# Tuning an antibody against a bacterial transcriptional regulator

The starting design is an antibody Fv that sits across the helices and loops of a transcriptional regulator from Pseudoalteromonadaceae. Nothing here comes from a binding experiment: every structure and effect is predicted.

Target sequence: MKNNALKKAINIFGDQTSLSKAIGCSQQNISYWLKTGKVAADKVIPLERATGIPRYEFRPDIFPDDNDNNKRAA

Starting design: VH: QVQLVQSGAEVKKPGASVKVSCKASGYTFLDYNMNWVRQAPGQGLEWIGVILPFSGATWLDQKFKDRVTITVDKSTSTAYMELSSLRSEDTAVYYCARVLAYRREEIYWGQGTLVTVSS VL: EIVLTQSPATLSLSPGERATLSCRASESLNNDKSEFFNWFQQKPGQPPKLLIHAVSKLASGVPSRFSGSGSGTDFTLTISSLEPEDFAVYFCQQEQVKSVTFGGGTKVEIK

Predicted starting complex, target first:
Amino acid sequence: MKNNALKKAINIFGDQTSLSKAIGCSQQNISYWLKTGKVAADKVIPLERATGIPRYEFRPDIFPDDNDNNKRAA
Amino acid sequence: QVQLVQSGAEVKKPGASVKVSCKASGYTFLDYNMNWVRQAPGQGLEWIGVILPFSGATWLDQKFKDRVTITVDKSTSTAYMELSSLRSEDTAVYYCARVLAYRREEIYWGQGTLVTVSS
Amino acid sequence: EIVLTQSPATLSLSPGERATLSCRASESLNNDKSEFFNWFQQKPGQPPKLLIHAVSKLASGVPSRFSGSGSGTDFTLTISSLEPEDFAVYFCQQEQVKSVTFGGGTKVEIK
Repeated sequence: MKNNALKKAINIFGDQTSLSKAIGCSQQNISYWLKTGKVAADKVIPLERATGIPRYEFRPDIFPDDNDNNKRAA
Repeated sequence: QVQLVQSGAEVKKPGASVKVSCKASGYTFLDYNMNWVRQAPGQGLEWIGVILPFSGATWLDQKFKDRVTITVDKSTSTAYMELSSLRSEDTAVYYCARVLAYRREEIYWGQGTLVTVSS
Repeated sequence: EIVLTQSPATLSLSPGERATLSCRASESLNNDKSEFFNWFQQKPGQPPKLLIHAVSKLASGVPSRFSGSGSGTDFTLTISSLEPEDFAVYFCQQEQVKSVTFGGGTKVEIK
């Protein structure tokens, strides 16, 4: 549902504070994104790097899952 | 091909420091976490800590937090682990290990660096 | 923090025998945590090698005589018929990004 990728990211780090440290933001930013359902565009790549969750799971409007070769090769 | 090449063996006296390097090649250094693990002779594996190279964020096991510093040099794709105030029980092989966070691809280990602490 | 306790410490067996290695977690692992439960093989003078990930999934190139199972607090590595190259030390591991825990190891040695 709404926020599934962000909730998974939080679970991977155990809490919002640890995730905010990993991606260079505040815990309040993460709380705000949970409320709005929309991660800031400039934090999507940091989130992917920190958690391994694909960028298109956070913001498909910016990073569409277009069935690329990386998905098929994996 | 992915390679993690560590610095050579070290012999140290109690109270000294050691800095072990781990040079990565064959992959995008910023995309993967780097862990440090040690193994005393005849003993099990002991996790030391992790660094996320892209942000510099680190977490250390509680046992080591006052004596270990983990860093990276992004320009050379090299991770470092420095252990201070060495004791004889710090004698171990020290490994760096690259872990892929979500695809469960093979974990790659460095060849190990023997650090011997003796008077 | 999660503590992993392996048993037995040593398993003395002959080639062709079945090996059963146990790993117990100090707290129940749910789906997210069990996804990062792994088994490693280590031979003398070598770094560990990934054998099984996500409890039961074989790593690339690992023979089918290896299998993993378990849930909650109890996890098992099974080698259905020991080959000479299987005499080694085996570690369980639970991994999170900000912490990693290893079991103490089980040495599988030739009788």

HC and LC mark the antibody's heavy and light chains, numbered sequentially rather than by an antibody scheme. Residues without either prefix belong to the target.

CDR-H2 supplies much of the contact. HC L52, HC F54 and HC W59 cover a helical surface that includes the target's F13, A22 and A50. HC S55 hydrogen-bonds to the backbone of A22, while HC A57 and HC T58 meet K21. In the other loops, HC D31 forms a salt bridge with R49, HC Y102 lies against G52 and P54, LC V97 rests on I12 and F13, and LC K98 pairs with D15.

Each mutant is built from and compared with the reference, meaning the best design so far.

## 1. HC L52E

Could HC L52E cost the binder some of its predicted grip on the target? Yes, the modelled grip loosens drastically.

The leucine, in CDR-H2, nestles against the target's F13, A22 and A50. With glutamate there, no reliable bound arrangement emerges. These three nonpolar side chains offer a carboxylate nothing to pair with, so the likely problem is burying a charge that would rather stay in water.

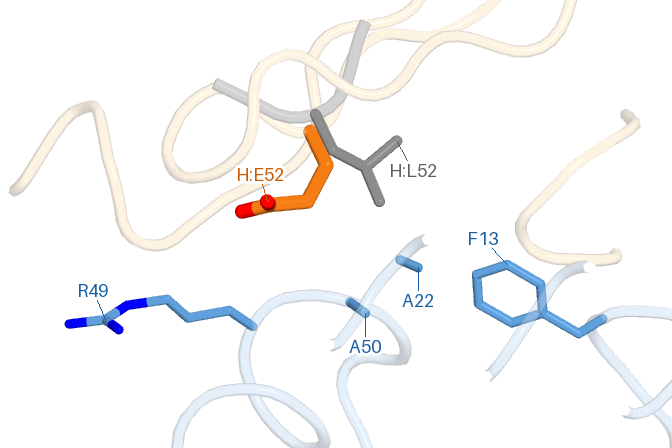
HC L52E near the target's F13, A22, R49 and A50, with the old side chain in gray, the new one in orange and target residues in blue. Each close-up shows one of several predicted models, with close polar atoms joined by dashes; the text follows the consensus of the predictions, so the two can differ.

## 2. HC F54K + HC A101T

Does HC F54K + HC A101T weaken or strengthen the computed association with the target? It weakens it severely in the model.

In the reference, HC F54 lies against P46, R49 and A50, while HC A101 in CDR-H3 only grazes T51 and G52. The mutant finds no convincing placement. Trading an aromatic ring for a positive charge beside R49 looks costly, though this pair cannot separate the two replacements.

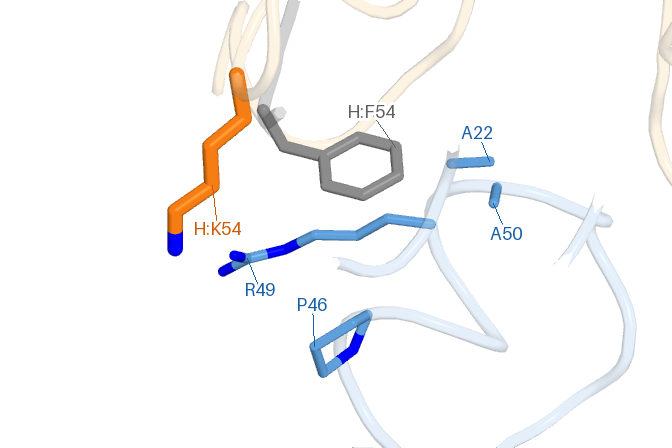
HC F54K with the target's A22, P46, R49 and A50.

## 3. HC F54R

Is HC F54R likely to make the binder stickier toward the target? No, it is predicted to be far less sticky.

Again the complex cannot be placed with confidence, and this time only one residue changes. Phenylalanine can lay its ring against P46, A50 and the hydrocarbon stem of R49. Arginine, like lysine, probably covers that patch poorly and is repelled by the charge on R49.

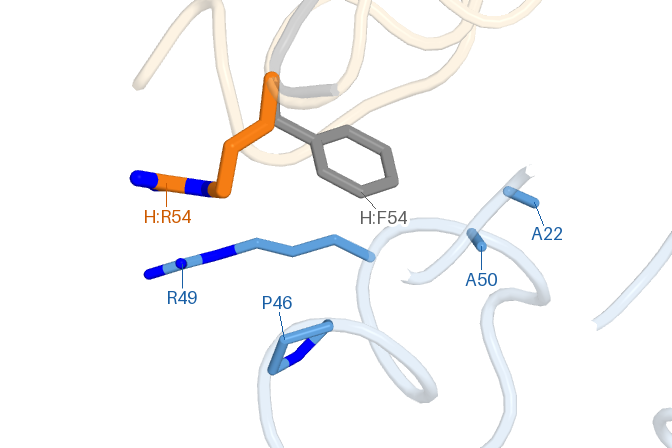
HC F54R with the target's A22, P46, R49 and A50.

## 4. HC Y102I + LC D32R

Assuming HC Y102I + LC D32R were built, would it be expected to beat the reference at binding? Probably not; the predictions are about even, and the reference stays.

At the CDR-H3 site, isoleucine keeps the tyrosine's contact with G52 but gives up P54. In CDR-L1, LC R32 merely brushes N11, as the aspartate does. Elsewhere HC L30 gains contact with R49, while HC L52 and HC F54 lose A50. These shifts may offset one another.

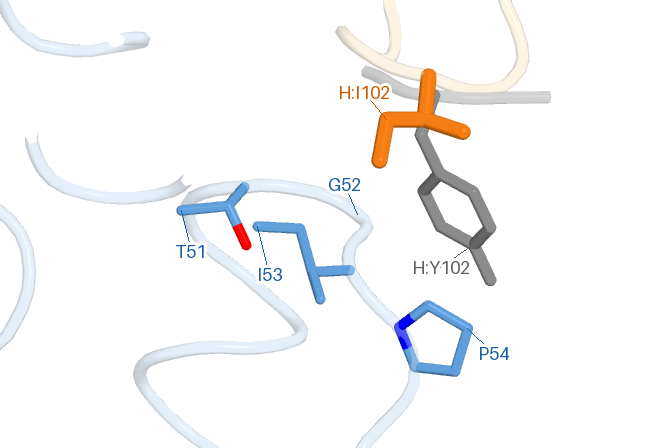
HC Y102I with the target's T51, G52, I53 and P54.

## 5. HC A57G + HC Y102D

Is HC A57G + HC Y102D bad news for predicted binding? Yes, binding suffers in the model.

Glycine removes the methyl group that HC A57 rests on K21, leaving no steady contact. Aspartate hardly reaches G52 and loses the tyrosine's hold on P54. HC F54 also slips off A50, and HC W59 off A22. Both replacements remove nonpolar surface, so either could be responsible.

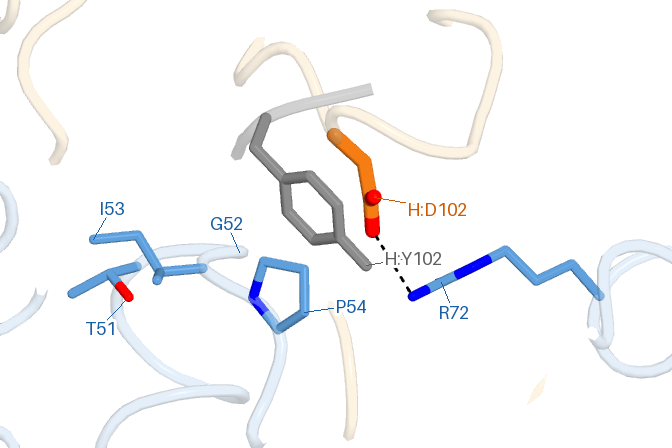
HC Y102D with the target's T51, G52, I53, P54 and R72.

## 6. HC W59Q

After HC W59Q, is the binder predicted to attach better than before? No, it is expected to attach far less well.

This CDR-H2 tryptophan spans the target's F13, S18, K21 and A22. The glutamine mutant settles into no trustworthy pose. A broad, rigid ring can cover several neighbours at once, which a smaller, flexible, polar side chain presumably cannot.

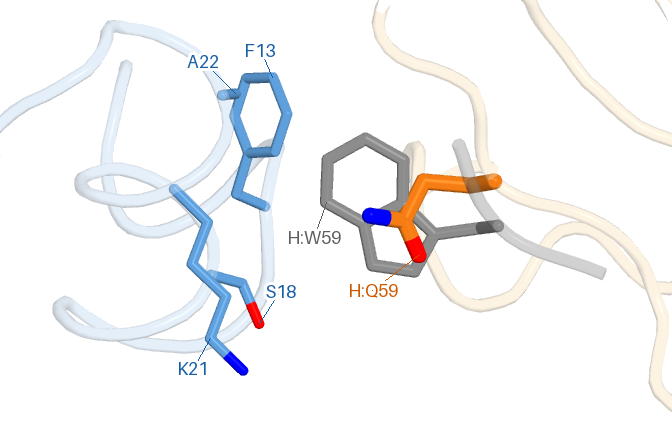
HC W59Q with the target's F13, S18, K21 and A22.

## 7. HC L52T

Could HC L52T cost the binder some of its modelled grip? Yes, the predicted grip loosens, though less than with glutamate.

Threonine loses the leucine's contact with F13 and only skims A22 and A50. A new contact between HC Y102 and I12 does not make up for it. Together, the two replacements at HC position 52 suggest that this spot needs a side chain that is both nonpolar and long enough to fill it.

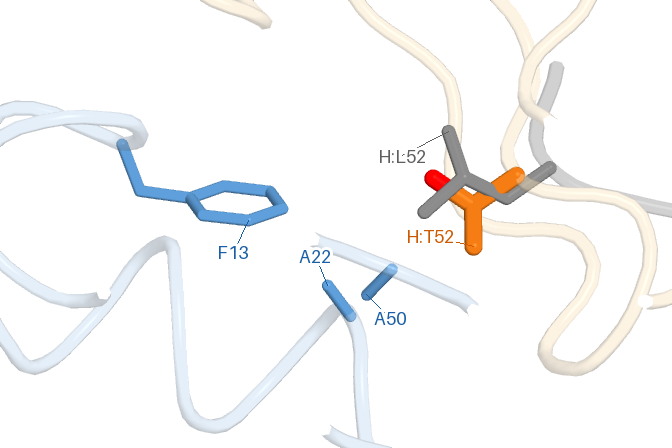
HC L52T with the target's F13, A22 and A50.

## 8. HC T58I + LC V97L

Does HC T58I + LC V97L weaken or strengthen the predicted association? The computed association weakens.

HC T58 hydrogen-bonds to K21 through its own backbone, whereas isoleucine leaves only a glancing contact. In CDR-L3, leucine keeps the valine's packing on I12 and F13 and adds a backbone-to-backbone hydrogen bond with I12. The lost K21 bond or the extra bulk at LC position 97 could explain the decline, but neither replacement is tested alone.

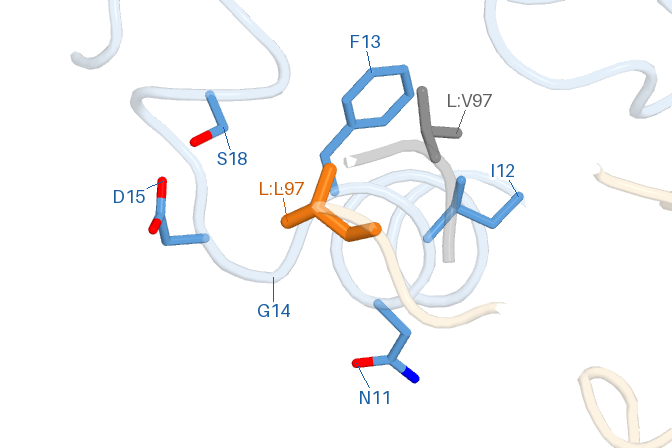
LC V97L with the target's N11, I12, F13, G14, D15 and S18, the old binder laid onto the new pose.

## 9. LC Q96R + LC V97A

Is LC Q96R + LC V97A likely to make the binder stickier? Yes, it is predicted to be far stickier, and it becomes the reference.

LC Q96 scarcely meets I12, but the longer arginine reaches the backbone of N11 and hydrogen-bonds to it. Alanine gives up the valine's packing on I12, keeps F13 and forms a backbone-to-backbone bond with I12. CDR-H3 engages too, with HC L100 settling on T51 and G52 and HC A101 on I12.

Perhaps the smaller side chain lets the loops sit closer while arginine secures the edge. The credit belongs to the pair, and the I12 backbone bond is no guarantee by itself, since the leucine mutant has it too.

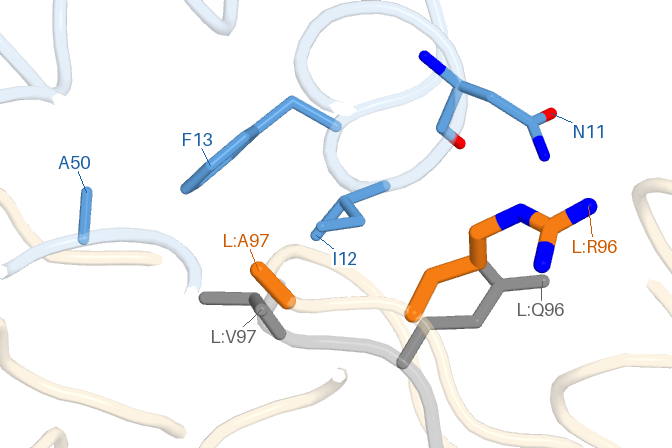
LC Q96R + LC V97A with the target's N11, I12, F13 and A50.

## 10. HC E105G

If HC E105G were made, would its predicted binding beat the new reference? Probably not; it falls far short in the model.

Neither residue at this CDR-H3 position steadily touches the target, so direct contact does not explain the result. Yet HC L100 loses G52, HC A101 loses I12 and HC Y102 loses the contact it has with K8, while LC A97 picks up I12. The glutamate may support the loop's shape, which flexible glycine could let relax.

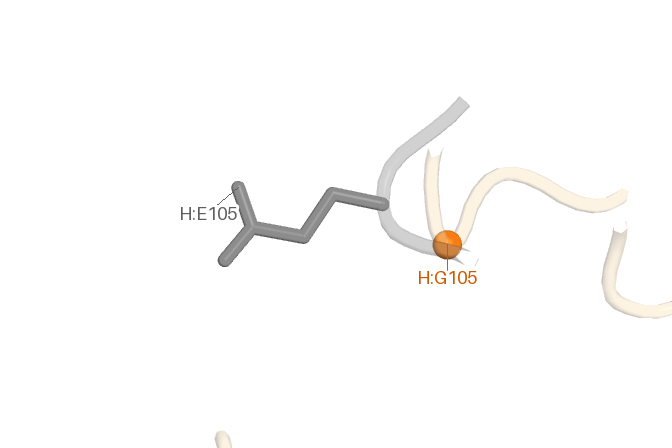
HC E105G, with no target residue close enough to be drawn.

## 11. HC S55N

Is HC S55N bad news for modelled binding? No, it is good news: predicted binding rises, and this mutant is the new reference.

Asparagine keeps the serine's hydrogen bond to the backbone of A22. Around it, HC W59 trades packing on S18 for a hydrogen bond, and LC F36 gains contact with N11. HC L52 loses F13, and LC D32 loses a backbone bond to N11. The amide may suit the CDR-H2 turn better, but these mixed changes give no clear explanation.

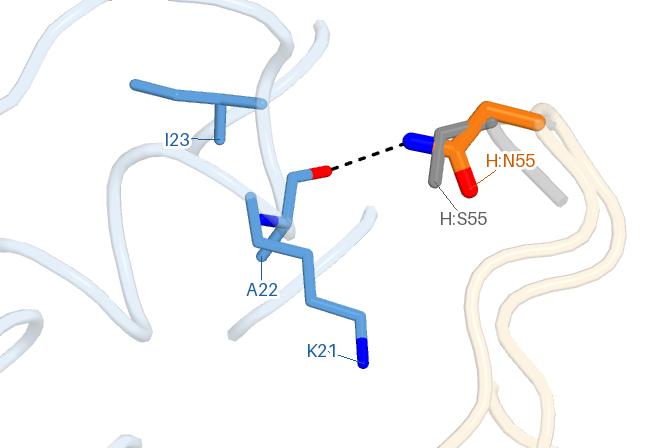
HC S55N with the target's K21, A22 and I23.

## 12. HC R103E + LC F36V

With HC R103E + LC F36V, is the binder expected to attach better? No, the model has it attaching much less well.

In the reference, HC R103 lies against G52, and LC F36 in CDR-L1 covers N11 and I12. The mutant yields no dependable complex. Reversing a charge could disturb CDR-H3, and shrinking the ring to valine could leave a gap beside I12. Their separate effects are unknown.

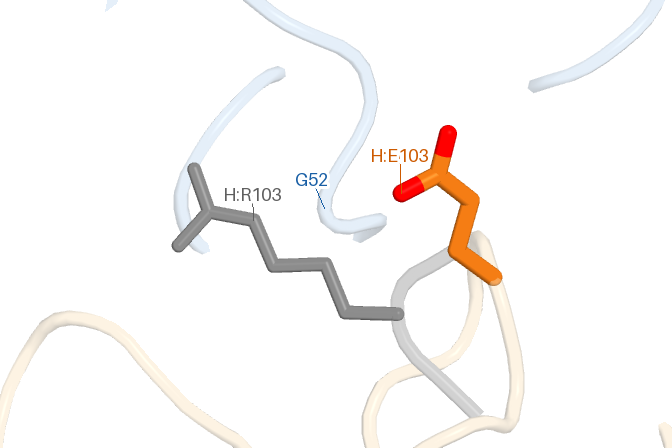
HC R103E with the target's G52, the mutant laid onto the earlier design's pose.

## 13. HC A101P

Could HC A101P cost the binder some of its computed grip? No, the predicted grip stays about as before, and the reference is kept.

Proline retains the alanine's contact with I12 and adds T51. The loop apparently accepts a small nonpolar ring here, although the added contact brings no clear benefit.

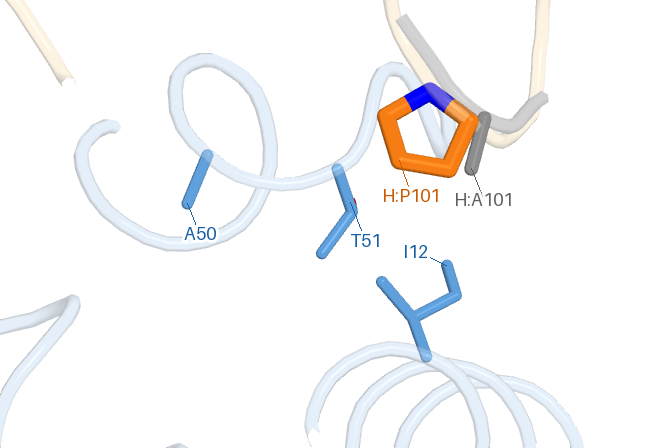
HC A101P with the target's I12, A50 and T51.

## 14. HC A57V + HC A101V

Does HC A57V + HC A101V weaken or strengthen the modelled association? It is predicted to strengthen it, and both replacements join the reference.

Each valine keeps the alanine's partner, K21 for HC V57 and I12 for HC V101. HC Y102 gains a hydrogen bond to E57, and the bond from LC R96 to the N11 backbone, which is not steady in every design, shows up again. HC W59 returns from hydrogen bonding to packing on S18, and HC L52 loses A50.

The added methyl groups plausibly fit more snugly against I12 and the stem of K21, though either valine might account for the gain.

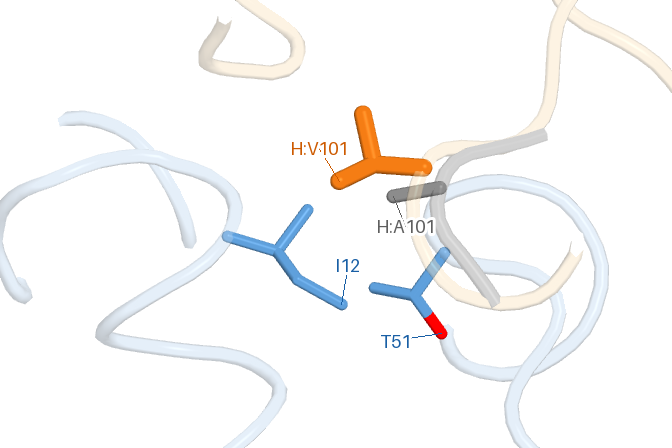
HC A101V with the target's I12 and T51.

## 15. HC L100P

Is HC L100P likely to make the binder stickier? No, it is predicted to be less sticky, so the reference stands.

The leucine lies against T51 and G52, while proline makes no lasting contact. HC R103 also leaves G52. At N11, LC R96 gains a hydrogen bond and LC D32 switches to bonding through its backbone, without rescuing the result. Proline probably lacks the reach, and its constrained backbone may bend CDR-H3 away.

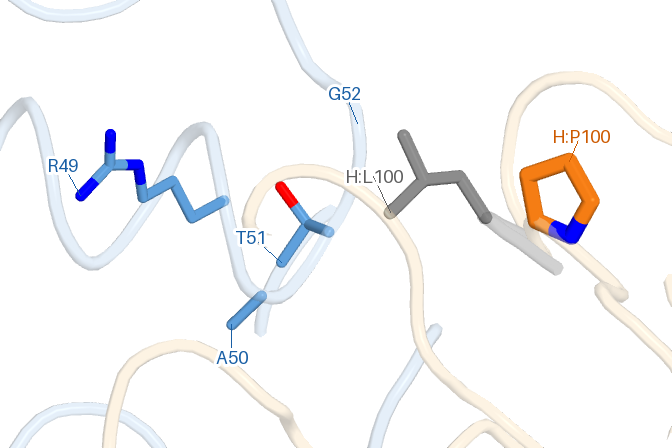
HC L100P with the target's R49, A50, T51 and G52.

## The best design

The best design carries HC S55N + HC A57V + HC A101V + LC Q96R + LC V97A. Its modelled interface is confident, and it is predicted to bind far better than the starting design.

Final design: VH: QVQLVQSGAEVKKPGASVKVSCKASGYTFLDYNMNWVRQAPGQGLEWIGVILPFNGVTWLDQKFKDRVTITVDKSTSTAYMELSSLRSEDTAVYYCARVLVYRREEIYWGQGTLVTVSS VL: EIVLTQSPATLSLSPGERATLSCRASESLNNDKSEFFNWFQQKPGQPPKLLIHAVSKLASGVPSRFSGSGSGTDFTLTISSLEPEDFAVYFCQQERAKSVTFGGGTKVEIK

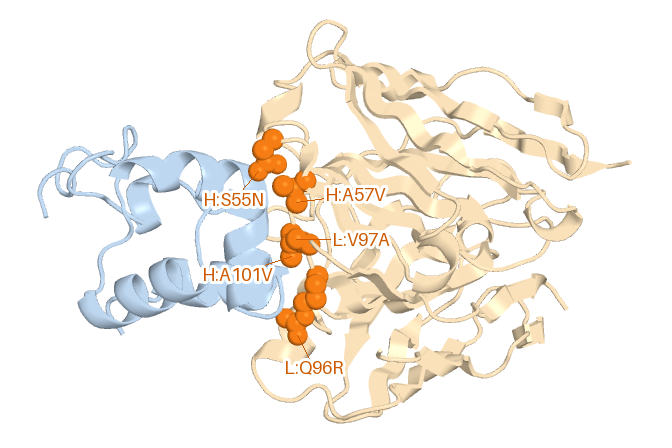
The whole final complex, with the target in pale blue, the binder in pale orange and side chains that differ from the start as orange spheres.

## What this target wants

The predictions favor a nonpolar core in CDR-H2: leucine at HC 52 against A22, phenylalanine at HC 54 over P46, R49 and A50, and tryptophan at HC 59 across F13, S18, K21 and A22. Beside it, they favor asparagine at HC 55 bonding to the A22 backbone.

Around I12 and F13, they favor small LC A97 together with long LC R96, which reaches the N11 backbone. Valines at HC 57 and HC 101 help as a pair, and HC L100 supplies the reach to T51 and G52. In the final model, HC Y102 also touches K8, P54 and E57 among others, while HC D31 and LC K98 keep their salt bridges to R49 and D15, though those bridges are never tested.

The predictions argue against charged or smaller polar replacements at HC 52, 54 and 59, against proline at HC 100, and against combining HC R103E with LC F36V. They also favor keeping HC E105, which appears to matter without steadily touching the target.